The target is TsaE, a tRNA threonylcarbamoyladenosine biosynthesis protein from Pigmentibacter: MTLKFTNDLQKFFITEQKDADSVEFSVNLENLDLITKEISLFFQAGDWLFLDGDLGSGKTTFVKNLLENWYSSEKGSSPTFSILNIFQLSNSRNNIEKIVHLDLYRIKNGNELFFLGLENEFSLKNSFCIFEWPYNIEIEEYNSFFKITGCQRPKRIFEISIELGEQNNSRLYCIKKINL

The starting design is a 70-residue minibinder: MLEAEFKNASEKKKREIAKKAFFEIALEKADNTDDPEADKELRKAYKAFKKLYARGDFESLIALIAKLRQ

A model of the two together, with the target as the first chain:
């Protein structure tokens, strides 16, 4: 986890090369901390991250690890029933001062998005959003949300999909850019 | 219409009815307009809805939804 991985991330996140449409990599408990640290260096204020994977795929563990690598001084694990959680960072990185975490697992219809307060918490200037179960909201409903609330559209949206790997206790991650 | 549905409904039921009615119209208007002034009016209606909904002011919610339908 190595110069090649870092170069692959660089191509994906920063350069506009046509061949860098996605990055795939194997994750296990031994490399999870390093991988989340490396990926976190590329997220910026105004970004959204969609996590796509089945129940038990490791989405929540990835989020917890990502937040720990950001050295948040505020504990975001306190609210158990909160769909939307706020993590204030002691030290800004890439202009991110605040992380907004949404777990949409229990959302039953798209109009519930309007009652989470996302439009009050997200800003291109200083915040980064992470969504678990993002597709419990239809794409059309995200687009209507921006229009109805006036919430700023994210600059970039990334999707990490997590699938079972070939070896026991490993996961295959694929990160790609998406549009709403 | 909404007045009839609200008449014997609990507060919880009134909230669900108002939410469903408002967003059915709001989502349709969001899909069918490219007019910045219409978008501005829709955002105003949304802000008013959120305030009235939080307070449980169902009479004003009925009036807001009726106006939005026009």
């Amino acid at each position: 986890m190595t110069l090649k991985f870092t170069n692959d991330l660089q191509k994906f996140f920063i350069t506009e090369q046509k061949d860098a449409d996605s990055v795939e990599f194997s994750v296990n408990l031994e490399n999870l901390d390093l991988i989340t640290k490396e990926i976190s260096l590329f997220f910026q204020a105004g970004d959204w991250l969609f996590l796509d994977g089945d129940l038990g795929s490791g989405k929540t563990t990835f989020v917890k690890n990502l937040l720990e690598n950001w050295y948040s001084s505020e504990k975001g694990s306190s609210p158990t029933f909160s769909i939307l959680n706020i993590f204030q960072l002691s030290n800004s990185r890439n202009n991110i001062e605040k992380i907004v975490h949404l777990d949409l697992y229990r959302i039953k219809n798209g109009n519930e998005l309007f009652f989470l307060g996302l439009e009050n918490e997200f800003s291109l200037k200083n915040s980064f959003c992470i969504f678990e179960w993002p597709y419990n909201i239809e794409i059309e409903e995200y687009n209507s949300f921006f229009k109805i609330t006036g919430c700023q559209r994210p600059k970039r949206i990334f999707e990490i999909s997590i699938e079972l790997g070939e070896q026991n206790n490993s996961r295959l991650y694929c990160i790609k850019k998406i549009n709403l | 219409m909404l007045e009839a549905e609200f008449k014997n409904a609990s507060e919880k039921k009134k909230r669900e009815i108002a939410k469903k009615a408002f967003f059915e119209i709001a989502l349709e208007k969001a899909d069918n307009t490219d007019d910045p002034e219409a978008d501005k009016e829709l955002r105003k209606a949304y802000k008013a809805f959120k305030k009235l909904y939080a307070r449980g002011d169902f009479e004003s919610l009925i009036a807001l939804i009726a106006k939005l339908r026009q």

The site is largely helical. It offers the nonpolar side chains of Phe114, Phe115 and Ile148, along with Asn111, Glu119, Ser144, Lys147 and Thr149. The binder meets it with helices 2 and 3 and the loop between them. Throughout, residues numbered above 100 are the target's and the rest are the binder's. All structures and effects on binding are computed, not measured. Each candidate is compared with its parent, the best design so far.

## Candidate 1: F23L+A26G+D34L

On helix 2, Phe23 lies against Asn111, Phe114 and Phe115, and Ala26 grazes Ile148. In the loop, Asp34 just reaches Lys147. The predicted consequence for complex formation is a large loss, and the parent stays. No reliable pose emerges. Losing the aromatic ring or loosening the helix with glycine could be responsible, but the changes cannot be separated.

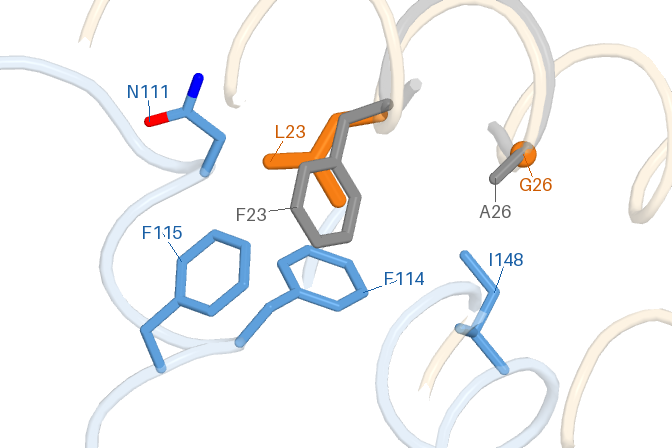
F23L and A26G beside Asn111, Phe114, Phe115 and Ile148, with old side chains gray, new ones orange and target residues blue. In every panel, a dashed line is a polar contact in that particular model; the text goes by what most predictions agree on, which may be fewer bonds.

## Candidate 2: E24A+D39E+Y46F

Glu24 on helix 2 has no lasting target contact. On helix 3, Asp39 forms a salt bridge with Lys147, while Tyr46 rests on Phe114, Ile148 and Thr149 and hydrogen-bonds to Glu119. Grafting these changes onto the parent leaves its modelled grip about the same, and they are not kept. Both polar links disappear while the packing survives, suggesting that the tyrosine hydroxyl is dispensable here.

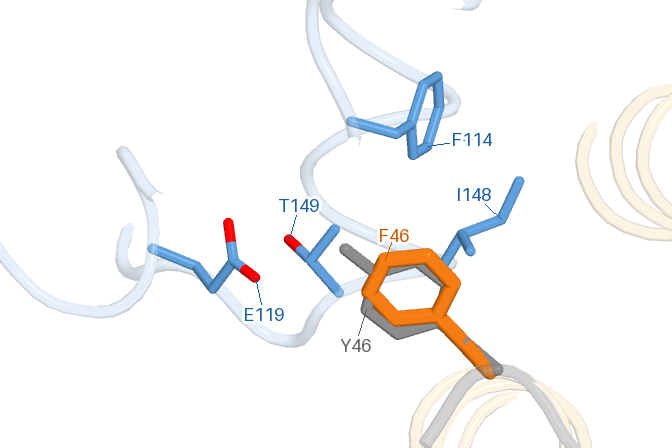
Y46F with Phe114, Glu119, Ile148 and Thr149.

## Candidate 3: Y46L

Leucine replaces the same tyrosine, whose ring spans Phe114, Ile148 and Thr149. Predicted binding worsens, and the parent stands. The binder cannot be placed with confidence. Since phenylalanine is tolerated, this surface probably needs a broad ring as well as nonpolar character.

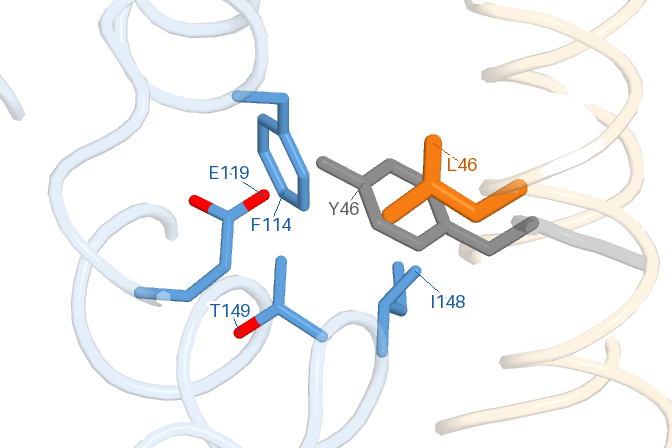
Y46L with Phe114, Glu119, Ile148 and Thr149.

## Candidate 4: D39E

Asp39, paired with Lys147, grows by one methylene. The prediction is essentially no change in affinity, so the parent remains. Glu39 touches the lysine without a salt bridge, and Asp34 forms one instead, which may compensate.

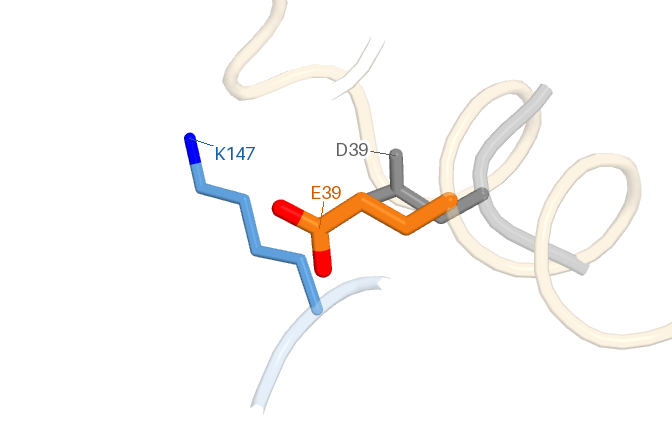
D39E beside Lys147.

## Candidate 5: R43T

Arg43 on helix 3 leans against Ile148 and Thr149. With threonine there, the computed effect on complex formation is a gain, and this candidate becomes the parent. Thr43 hydrogen-bonds to the backbone of Lys147 and Ile148. Ala26 and Leu27 settle against Ile148 and Tyr46 against Glu119, while Asp39 draws away from Lys147. The short hydroxyl-bearing side chain probably satisfies exposed backbone near the end of a target helix and allows a closer fit.

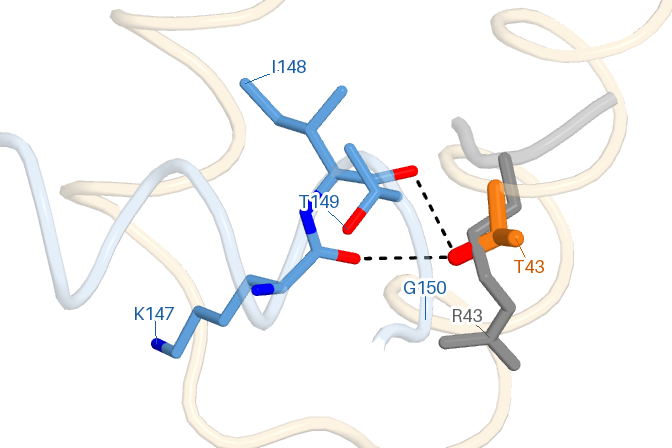
R43T with Lys147, Ile148, Thr149 and Gly150.

## Candidate 6: K7A

Lys7 on helix 1 makes no steady contact with the target. Introducing alanine leaves the predicted grip much as it is, and the change is dropped. Ala7 also has no partner, as suits a position outside the interface. Phe49 loses its packing against Phe115 without evident cost.

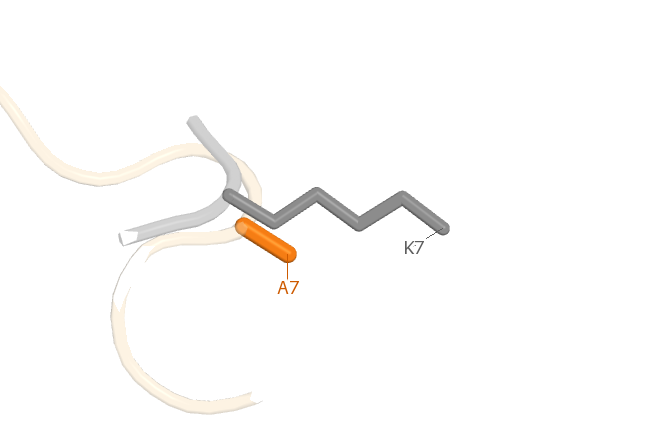
K7A, with no target residue near enough to draw.

## Candidate 7: T33S

Thr33 in the loop makes a backbone hydrogen bond to Lys147. Modelled binding with serine holds, and the parent is retained. The bond persists, presumably because it does not need the threonine methyl, and Lys50 gains contact with Phe115.

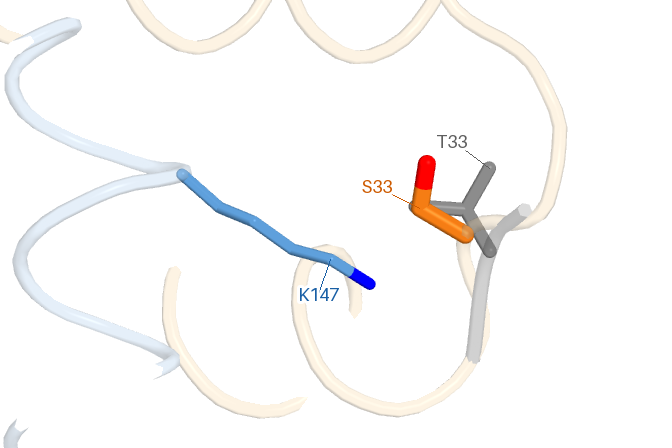
T33S beside Lys147.

## Candidate 8: L27R+L42K+F49V

Leu27 on helix 2 and Leu42 on helix 3 both contact Ile148, while Phe49 on helix 3 lies near Phe115. The predicted outcome is a large loss of affinity, and the changes are discarded. There is no dependable pose to interpret. Two new charges beside Ile148 and the removal of a ring are all plausible causes.

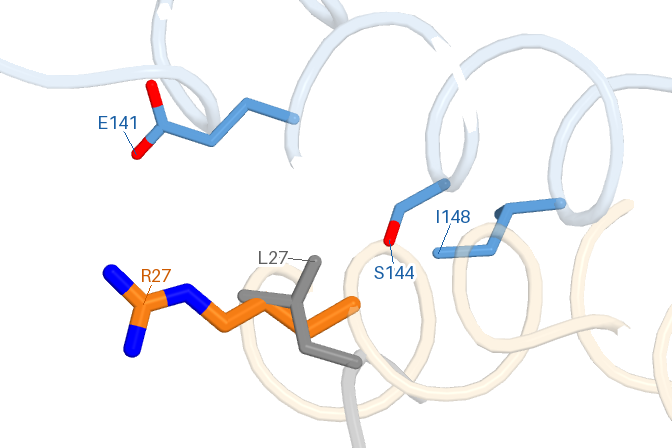
L27R laid onto the parent's pose, with Glu141, Ser144 and Ile148.

## Candidate 9: K20D+D39E+Y53F

Lys20 on helix 2 has no steady partner, Asp39 now only brushes Lys147, and Tyr53 on helix 3 sits against Phe115. Complex formation shows a predicted gain, and all three changes pass into the new parent. Glu39 reaches Lys147, Phe53 keeps the contact with Phe115, and Lys50 joins it there. Longer reach, a less polar ring or altered overall charge may help, but none can be singled out. D39E alone makes no difference in the starting design.

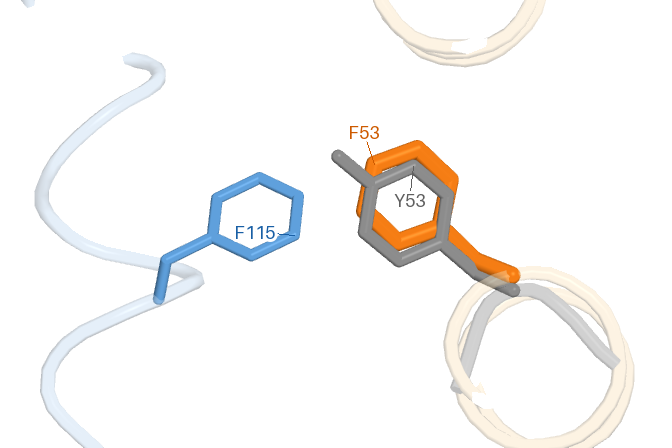
Y53F beside Phe115.

## Candidate 10: A30L+E39W+K47G

Ala30 on helix 2 nestles among Ser144, Lys147 and Ile148, with a backbone hydrogen bond to Lys147. Glu39 touches that lysine too, and Lys47 on helix 3 skims Thr149. Grafting in these changes greatly loosens the predicted grip, so the parent stays. No convincing pose is found. The larger side chains may crowd Lys147, and glycine may weaken helix 3.

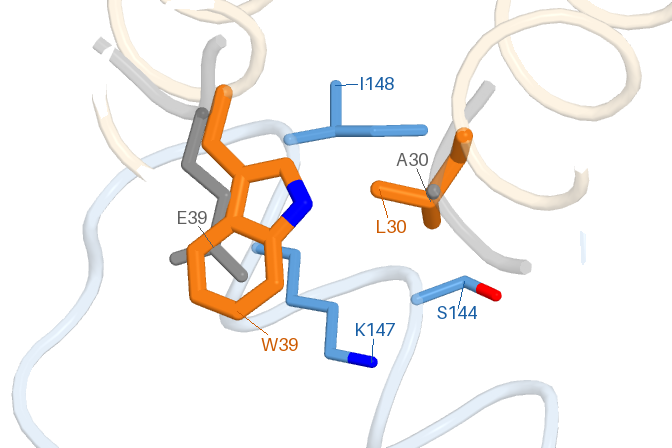
A30L and E39W with Ser144, Lys147 and Ile148.

## Candidate 11: F23W

Phe23, against Asn111, Phe114 and Phe115, receives a larger ring. Computed binding worsens sharply, and phenylalanine is retained. Trp23 touches the same residues, but Leu27 leaves Ile148, and Lys50 loses both its contact with Phe115 and a hydrogen bond to the Phe114 backbone. The indole probably props the surfaces apart.

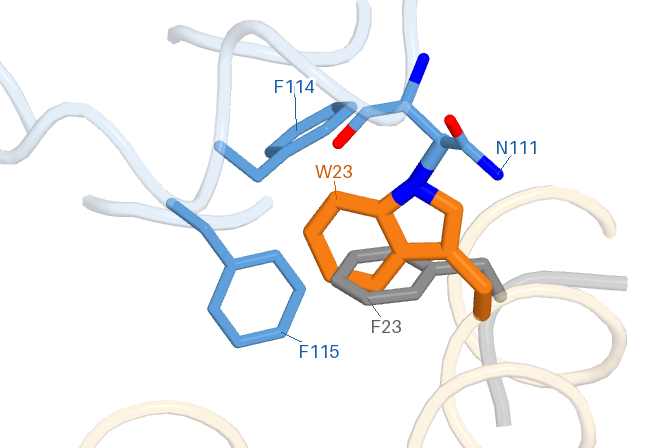
F23W with Asn111, Phe114 and Phe115.

## Candidate 12: L42F

Leu42 abuts Ile148. With phenylalanine, the expected outcome is a large loss of affinity, and the change is rejected. Phe42 still meets Ile148, while Lys50 loses contact with Phe115. The ring may fit poorly, though the contacts hardly explain so large an effect.

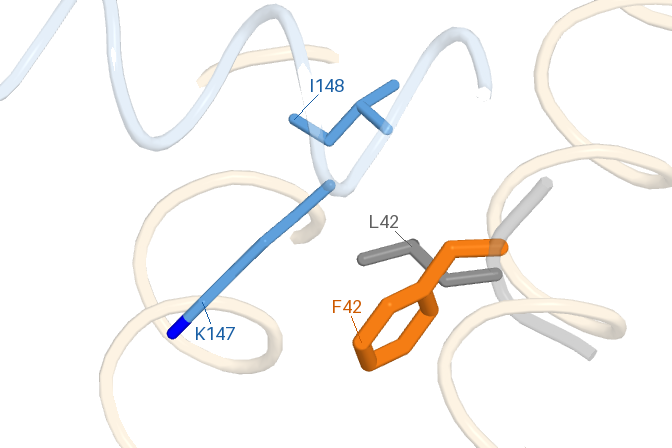
L42F with Lys147 and Ile148.

## Candidate 13: Y46V

Tyr46 now contacts Phe114, Glu119, Ile148 and Thr149, and hydrogen-bonds to Glu119 and the Phe114 backbone. The modelled consequence of valine is a large loss in complex formation, and tyrosine stays. The pose becomes uncertain. Like leucine, valine probably cannot cover the surface that a ring spans.

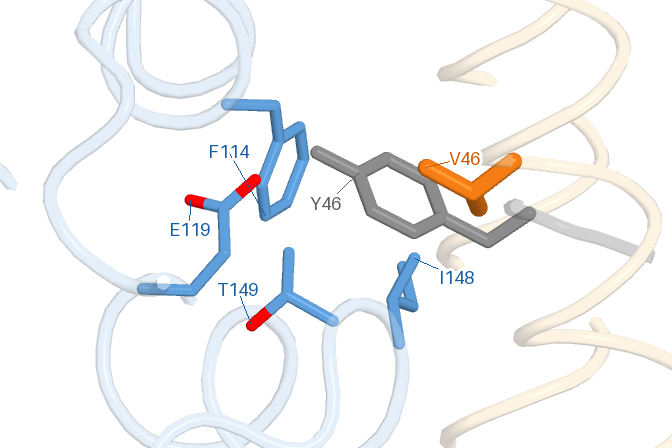
Y46V with Phe114, Glu119, Ile148 and Thr149.

## Candidate 14: L27K

Leu27 makes a nonpolar contact with Ile148. Placing lysine here improves the predicted grip, giving a new parent. Lys27 hydrogen-bonds to Asn111 and lies along Glu141, forming a salt bridge. Its long, flexible chain apparently reaches polar partners that leucine cannot use. Arginine here in candidate 8 comes with two other changes, so that loss does not rule out a positive charge.

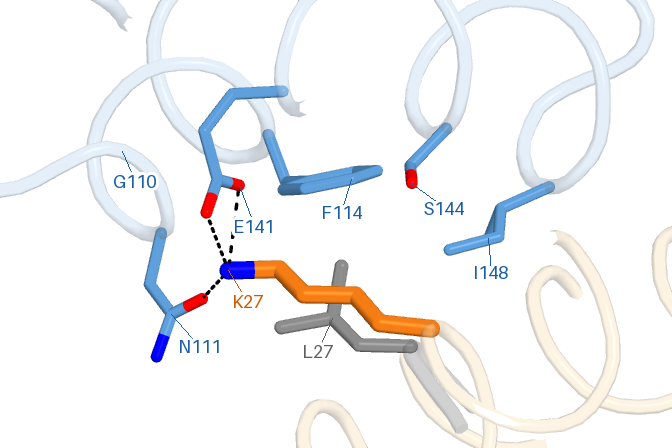
L27K with Asn111, Phe114, Glu141, Ser144 and Ile148.

## Candidate 15: F49L

Phe49 makes only glancing contact with Phe115. Predicted binding with leucine worsens greatly, and the parent is kept. No trustworthy pose results, and so slight a contact does not explain the loss. The ring may support the binder's own fold, which would also fit the loss in the candidate carrying F49V.

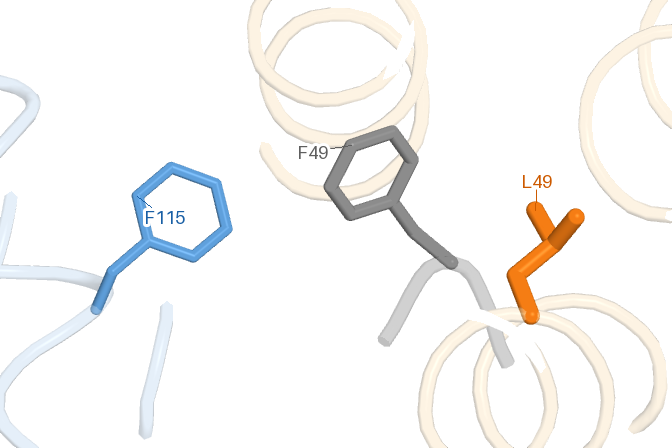
F49L beside Phe115.

## Candidate 16: T33S

Serine again replaces Thr33, which still makes its backbone hydrogen bond to Lys147. No appreciable change in affinity is predicted, and threonine stays. Ser33 preserves the bond, again suggesting that the methyl matters little.

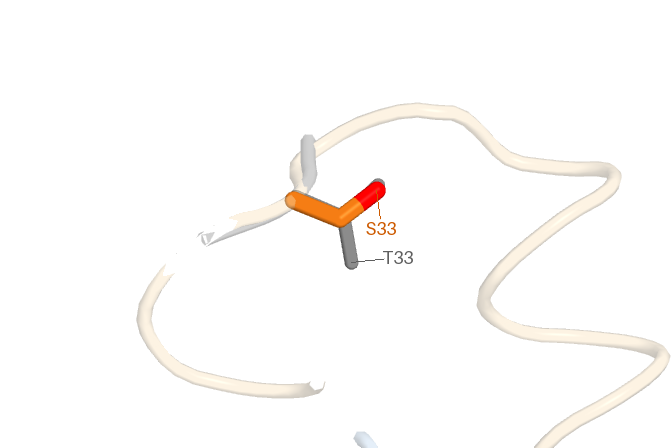
T33S, with no target residue drawn.

## The resulting design

The best design is candidate 14, which carries K20D+L27K+D39E+R43T+Y53F: MLEAEFKNASEKKKREIAKDAFFEIAKEKADNTDDPEAEKELTKAYKAFKKLFARGDFESLIALIAKLRQ

Its interface is modelled with confidence, and it is predicted to bind far better than the starting design.

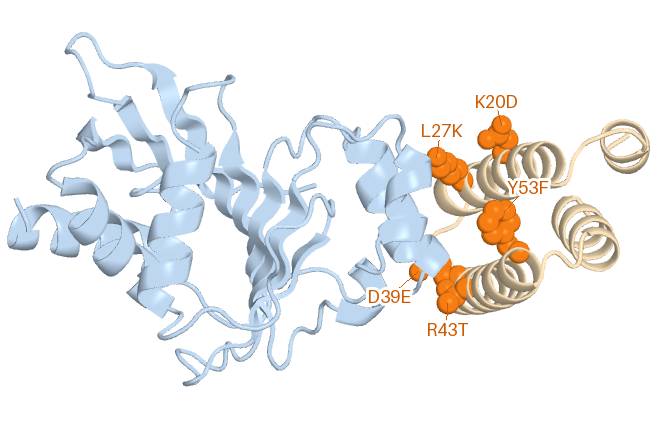
The whole final complex, with the target pale blue, the binder pale orange and side chains that differ from the start as orange spheres.

## What the target asks of a binder

The predictions favor aromatic rings around the target's Phe114 and Phe115: phenylalanine at binder positions 23 and 53, and tyrosine at 46, where phenylalanine also appears tolerable. Lys19 and Lys50 flank Phe115, with Lys50 also pairing with Glu119. Ala26 and Leu42 fit against Ile148.

Around this core, they favor lysine at 27 for Asn111 and Glu141, and threonine at 43 for the backbone of Lys147 and Ile148. Lys147 is further held by backbone hydrogen bonds from Ala30 and from threonine or serine at 33, with the acidic Asp34 and Glu39 alongside.

They disfavor extra bulk at 23 or 42 and aliphatic replacements for the rings at 46 or 49. Helical glycines, large residues at 30 and 39, and a charge at 42 are also suspect, though that evidence comes only from combined changes.